The target was NifW, the nitrogenase-stabilizing/protective protein of Rhizobium etli. Its binding site was a largely helical surface, with hydrophobic side chains bordered by loops and basic residues.

Target sequence: MCRCSADSSPVDVKDILNRLKSLSAAEEFFEALGGPYDPKVLDVSRLHIMKRMGQYLAAEDFSHLPDRVIAARARAILERAYCDFATSAPLSHRVFKVLKDHNPNRPVTPGRTVVPLDSFLKPFEKK

Starting minibinder, 67 residues: SMAARRIQFYVYKVIVLDILKMNGASKEIIRDMKKVDTVKDMKRLVKNYKGLDQSVKDMIFKWLPPN

Computed backbone of the complex, before any changes:
């Protein structure tokens, strides 16, 4: 059970930024922000997950949020980015398959593998 | 907010570090990249590194925000 009080500010943005400054791997990002992850999913999708997180961060308007909320929002964004690609992993594969079947226009590959190496070399230009 | 921009920068830095490691980059550039504080300097370090294929550099430049 979590207790929140003004005296024990559970998230200090300066402390989070100091931790993030020294990170050198995607795993460390999850550990610093407190997000769970499957190492197999990270091995396959780490670049896409982190890029998706960066895209979500660029789209978020944090200007009206207190510092303690910014750290929690960053964790939520990381979890969302992870889930976007974990759903193409074994645990969530069924959900994407259902959505693909519901969308009859399927000229692209199934939702199992999200990005081949060629797509990695030719990033999406839209926004 | 400045905090959000800093978090975003560290996300991109980890992306670049992961790409460098996956492409067999030297420990020297990885150490130097850990010290970088701006996207501009990150791009410069990647541009000047001779041990990386140009196609990988181009991908990194495409993935990073404009600067």
């Amino acid at each position: 059970m979590c207790r929140c009080s003004a005296d024990s500010s559970p998230v200090d943005v300066k402390d989070i930024l100091n931790r993030l400054k020294s990170l050198s791997a995607a795993e460390e990002f999850f550990e610093a922000l407190g997000g769970p992850y499957d190492p197999k999913v990270l091995d396959v999708s780490r670049l896409h997950i982190m890029k998706r997180m960066g895209q979500y961060l660029a789209a978020e308007d944090f200007s009206h949020l207190p510092d303690r909320v910014i750290a929690a929002r960053a964790r939520a964004i990381l979890e969302r980015a992870y889930c976007d690609f974990a759903t193409s992993a074994p645990l969530s594969h069924r959900v994407f398959k259902v959505l693909k079947d519901h969308n009859p226009n399927r000229p692209v590959t199934p939702g199992r593998t999200v990005v081949p190496l060629d797509s990695f070399l030719k990033p999406f230009e839209k926004k | 907010s400045m905090a959000a921009r800093r978090i975003q920068f560290y996300v991109y830095k980890v992306i670049v570090l992961d790409i460098l490691k996956m492409n067999g980059a030297s420990k020297e550039i990885i150490r130097d990249m850990k010290k970088v504080d701006t996207v501009k300097d990150m791009k410069r370090l990647v541009k000047n590194y001779k041990g990386l294929d140009q196609s990988v550099k181009d991908m990194i430049f495409k993935w990073l925000p404009p600067n």

All structures and binding effects described here were computed, and none of the binders was made or assayed. Binder helix 1 supplied most of the starting interface, with smaller contributions from helices 2 and 4. Each design was built on and compared with the parent sequence, meaning the best one so far, and replacements were carried forward only where stated.

The first design combined Q8→R and D18→L in helix 1 and was predicted to destabilize the complex greatly. L18 lay against target R46 and L47 but could not form the aspartate's salt bridge to R46, while R8 gave up the glutamine's packing against target L57 and A58. Either loss could have been responsible.

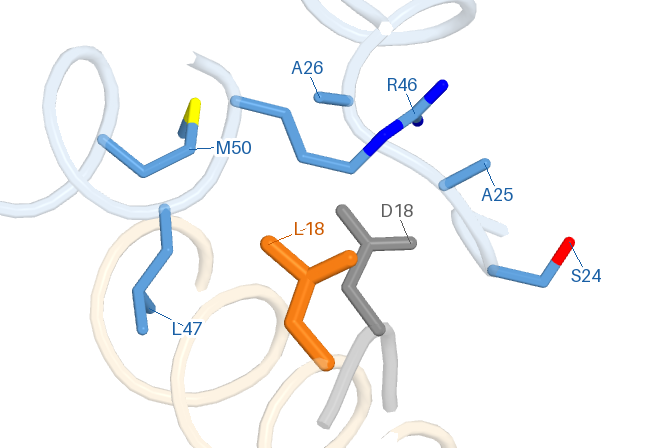
D18→L near target R46 and L47, with the old side chain in gray, the new one in orange and target residues in blue. Here and below, any dashes link polar atoms that lie close in one sampled model; a bond that most other predictions lack is treated as absent in the text.

V14→G, in the middle of helix 1, was predicted to destabilize the complex. Valine had rested against target L23, A25 and F29, whereas glycine only grazed L23. Lost hydrophobic packing and glycine's low helix propensity were both plausible causes.

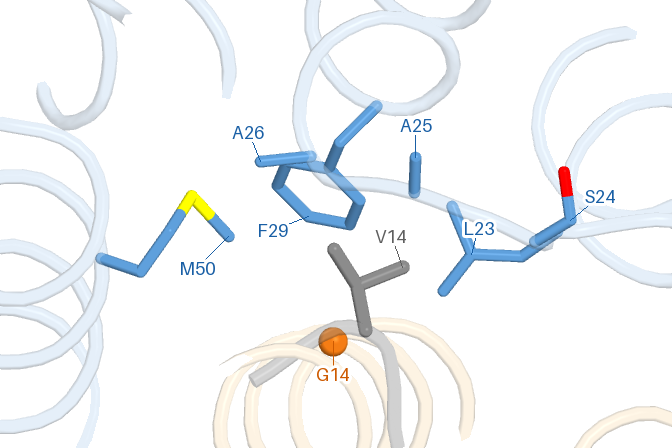
V14→G with target L23, A25 and F29.

In helix 2, K34→L left predicted stability about the same. Leucine packed against target S24 as lysine had, suggesting that this contact did not require a positive charge.

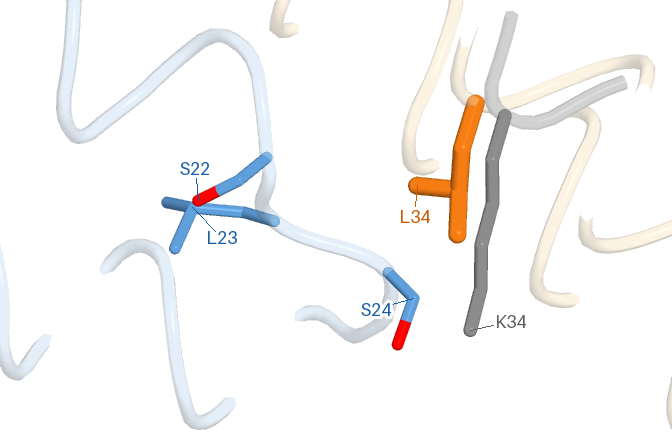
K34→L beside target S22, L23 and S24.

The replacement Q8→Y had no appreciable effect on computed stability. Tyrosine kept the contacts with target L57 and A58 and added G54, but losses elsewhere, including that between binder V14 and target F29, may have offset the gain.

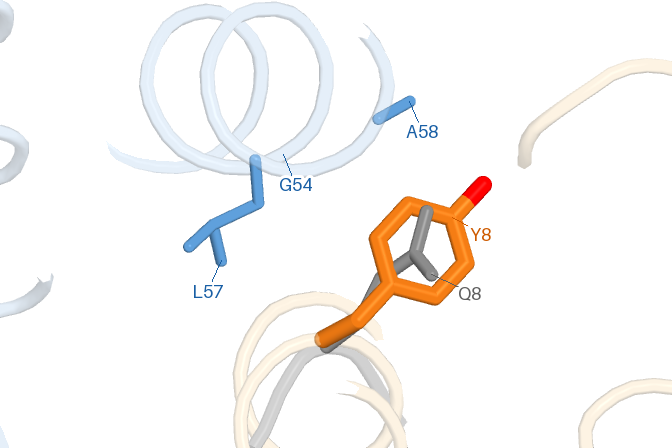
Q8→Y with target G54, L57 and A58.

I15→E, in helix 1, was predicted to be roughly neutral. Glutamate preserved the packing against target M50 and K51 and added a hydrogen bond to the K51 backbone. Its methylene groups apparently stood in for isoleucine, with the new bond perhaps balancing the cost of desolvating an acid.

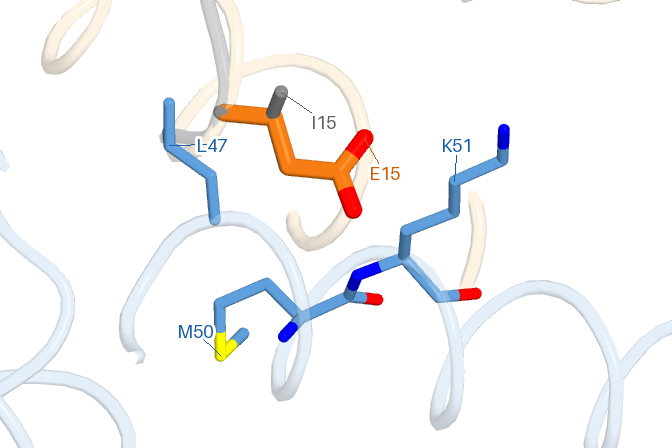
I15→E near target L47, M50 and K51.

With K13→Q in helix 1, the modelled complex was about as stable as before. Lysine had only brushed target K21 and glutamine only brushed target L20, as would fit a peripheral position.

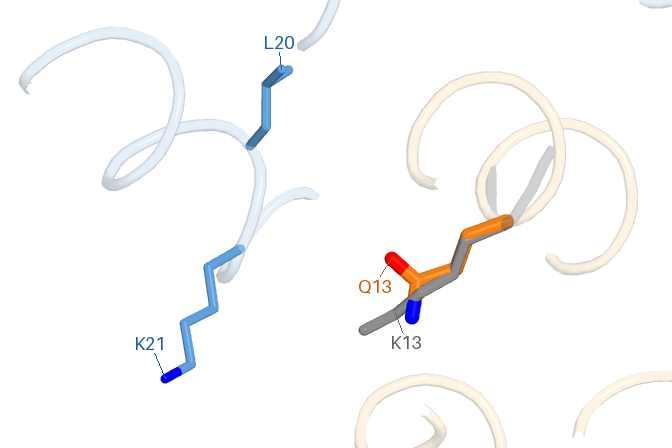
K13→Q beside target L20 and K21.

Pairing K21→Y in helix 1 with K62→L in helix 4 made little difference to predicted stability. Tyrosine lost the lysine's hydrogen bond to the backbone of target S24, and neither residue at binder position 62 made lasting contact with the target. The hydrogen bond appeared dispensable in this setting.

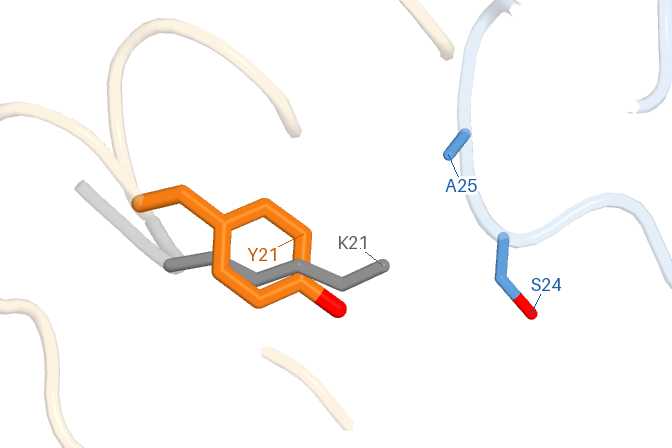
K21→Y with target S24 and A25.

V14→M was predicted to destabilize the complex slightly. Methionine spread along target L23 through A26 but lost the valine's contact with target F29, and the salt bridge from binder D18 to target R46 disappeared. Taken with the glycine result, this suggested a space best filled by a compact hydrophobic side chain.

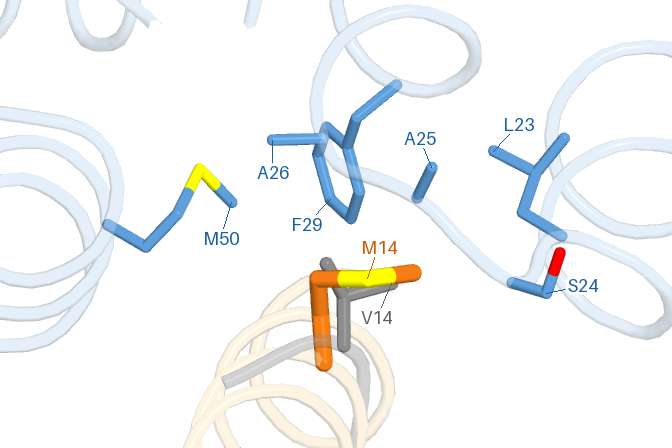
V14→M among target L23, S24, A25, A26 and F29.

D18→E was predicted to stabilize the complex. Longer by one methylene, glutamate kept the salt bridge to target R46, added packing against target A25 and L47, and hydrogen-bonded to the backbone of target A26. The extra reach probably let one carboxylate serve both polar partners, outweighing its proximity to the like charge of target E27. E18 entered the parent sequence.

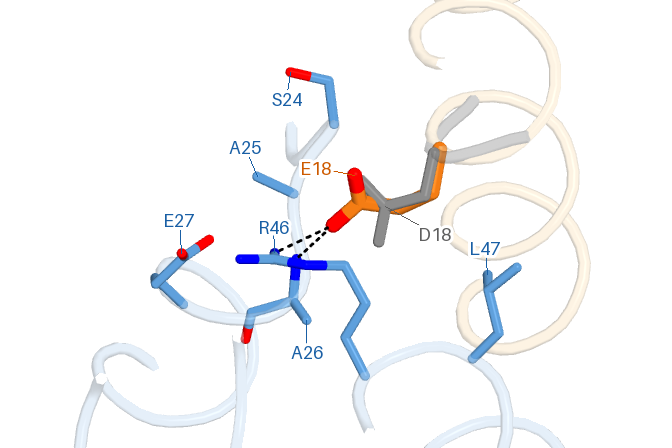
D18→E with target A25, A26, E27, R46 and L47.

For V11→Q in helix 1, the prediction was a destabilized complex. Valine had sat against target F29, M50 and M53; glutamine lost M53 but hydrogen-bonded to the M50 backbone. That bond seemingly did not repay the cost of placing a larger, polar group in a hydrophobic patch.

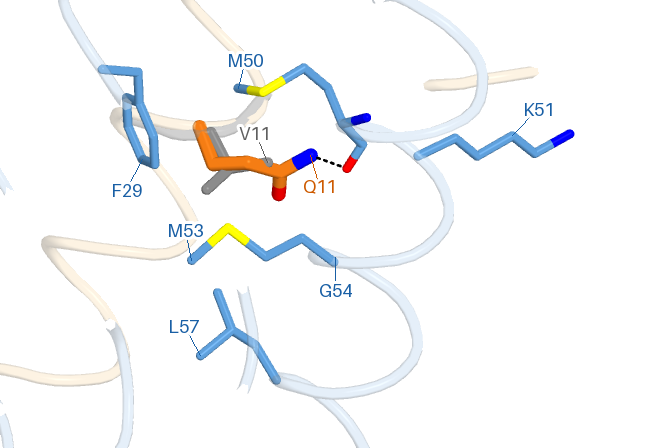
V11→Q facing target F29, M50 and M53.

At the same position, V11→A was predicted to stabilize the complex. Alanine retained only target F29, but binder I7 now reached target L57, and binder Q8 gained packing and a hydrogen bond at the backbone of target G54. A smaller side chain may have let the helix settle closer, which would also fit the glutamine result. A11 joined E18 in the parent sequence.

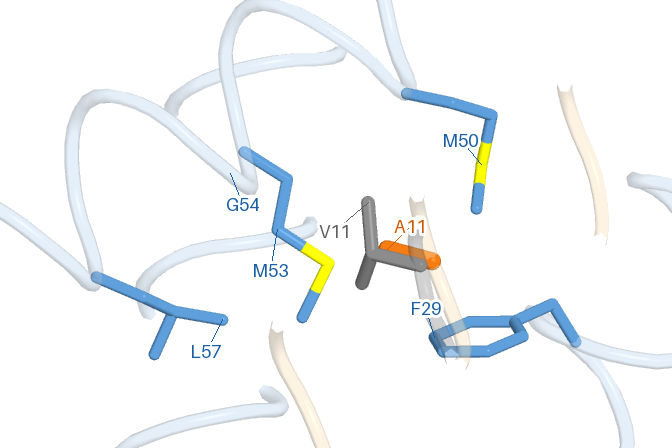
V11→A with target F29, M50, G54 and L57.

The reversion A11→V, together with W63→Y in helix 4, slightly destabilized the modelled complex. Valine contacted target F29, M50, M53 and L57, but the contacts just gained by binder I7 and Q8 vanished. Tyrosine still lay against target K51, without the backbone hydrogen bond to it or the tryptophan's contacts with target L47 and H48. The result agreed with a preference for alanine, although the two replacements were not separated.

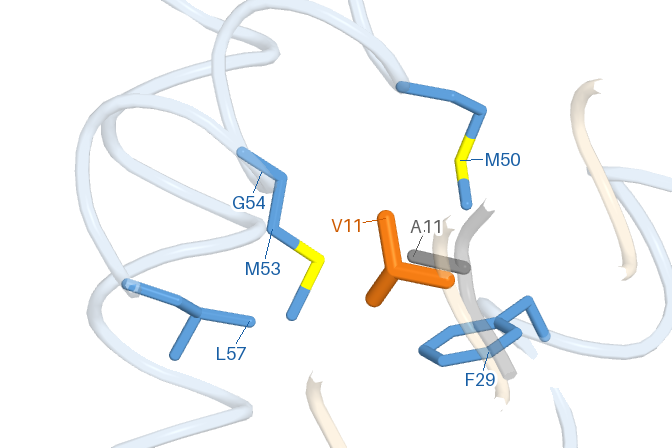
A11→V near target F29, M50, M53 and L57.

A design carrying I7→M in helix 1 and W63→Y was predicted to stabilize the complex. Methionine kept the isoleucine's contacts with target L17, L57 and A74 but not L20. Tyrosine packed against target L47 and K51, losing H48 and the backbone hydrogen bond to K51. These contacts did not explain the gain, and neither replacement could be credited alone. Both passed into the parent sequence.

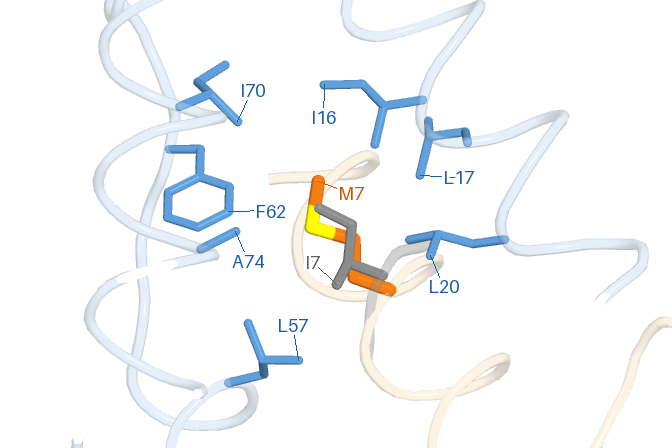
I7→M among target L17, L20, L57 and A74.

Predicted stability was essentially unchanged by K21→R. Arginine kept the hydrogen bond to the backbone of target S24 and added packing and a bond to its side chain, interactions that may have been worth little in competition with water.

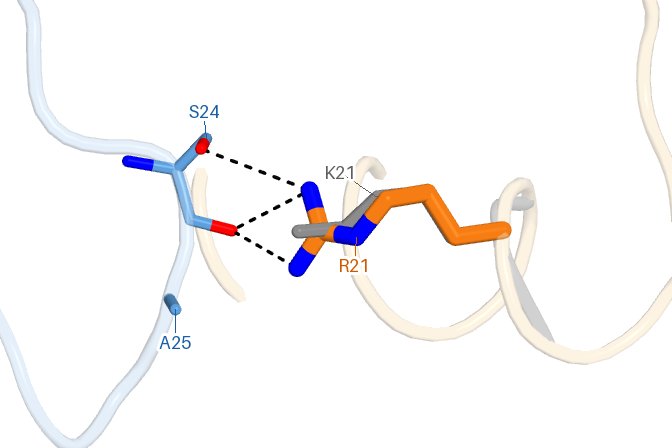
K21→R near target S24 and A25, with the previous binder superimposed on the new pose.

Together, Y10→M and E18→W in helix 1 were predicted to destabilize the complex severely. Methionine kept target K21 and F29 but exchanged the tyrosine's contacts with target L17 and L20 for S22 and L23. Tryptophan lay against target R46, L47, V115 and L117, forfeiting the R46 salt bridge and the hydrogen bond to target A26. As in the first design, removal of the acid accompanied a large loss, but the other replacement may have contributed.

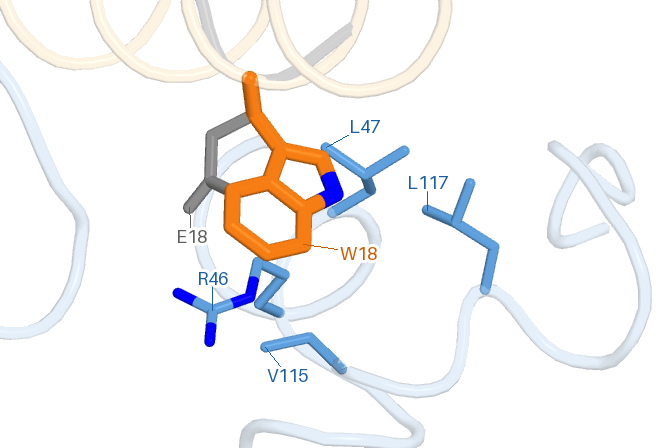
E18→W with target R46, L47, V115 and L117, the previous binder being overlaid on the new pose.

Q8→T with K34→H produced no clear shift in computed stability. Threonine kept target G54 and A58, trading contact with L57 for a hydrogen bond to the A58 backbone. Histidine, like the lysine in the parent sequence, merely skimmed the target around K21 and S24.

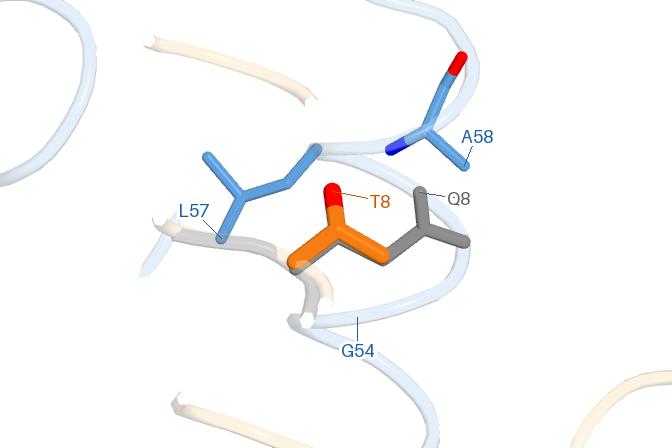
Q8→T beside target G54, L57 and A58.

Near the start of helix 1, A3→I was predicted to leave stability much as it was. Isoleucine packed against target V13, F62 and I70, where alanine had made only glancing contact with the target. Binder R6 meanwhile lost target L17, possibly cancelling the benefit.

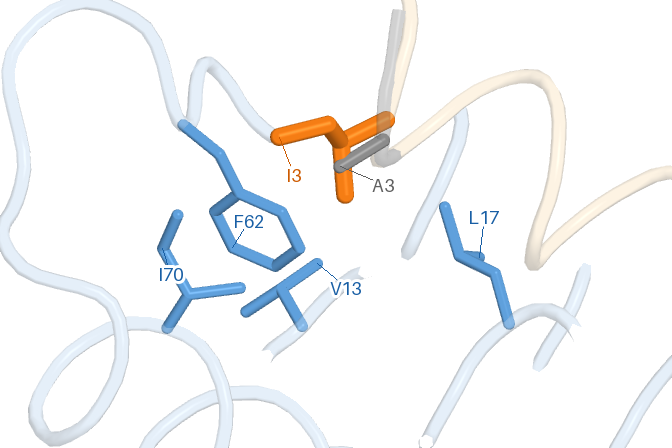
A3→I with target V13, F62 and I70.

The double replacement K13→R and K21→R was close to neutral for the modelled complex. R13 turned a marginal contact with target K21 into a hydrogen bond to its backbone, and R21 bonded to the side chain of target S24 as well as its backbone. Binder M7 and V14, however, lost contact with target L57 and M50, respectively.

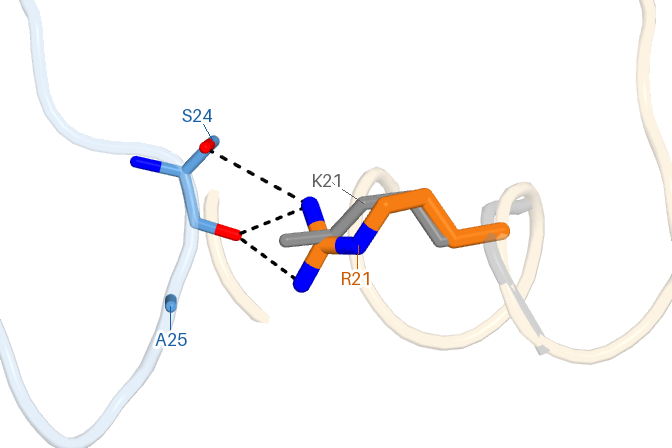
K21→R beside target S24 and A25.

The best design overall carried I7→M, V11→A, D18→E and W63→Y, and was predicted to form a far more stable complex than the starting binder.

Final sequence: SMAARRMQFYAYKVIVLEILKMNGASKEIIRDMKKVDTVKDMKRLVKNYKGLDQSVKDMIFKYLPPN

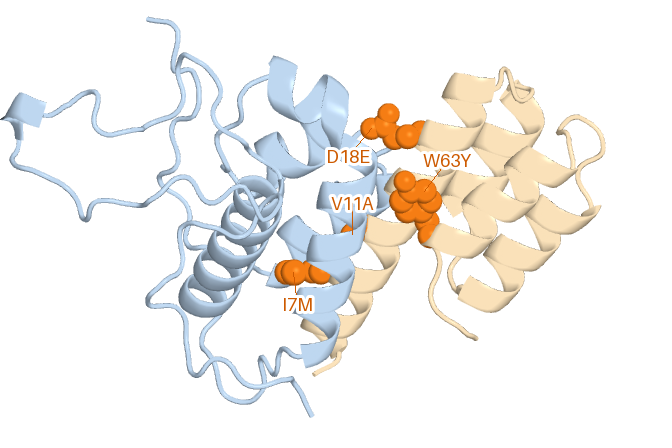
The whole final complex, with the target in pale blue, the binder in pale orange and the side chains that differ from the start as orange spheres.

Against NifW, the predictions favored a closely seated, largely hydrophobic helix face with an acid at binder position 18, preferably glutamate, which reached both target R46 and the A26 backbone. Alanine was preferred at position 11, opposite target F29, and compact valine at position 14. Binder Y10 covered target L17, L20, K21 and F29, although it was never varied alone. Methionine at position 7, against target L17, L57 and A74, and tyrosine at position 63, against target L47 and K51, were favored as a pair. Binder position 15 packed against target M50 and K51 as either isoleucine or glutamate, and positions 3, 8, 13, 21, 34 and 62 tolerated the replacements tried, with no clear reward for extra contacts.

The predictions argued against a larger or polar side chain at position 11 and against glycine or a long side chain at position 14. They also disfavored exchanging the acid at position 18 for a hydrophobic residue, though that evidence came only from double replacements.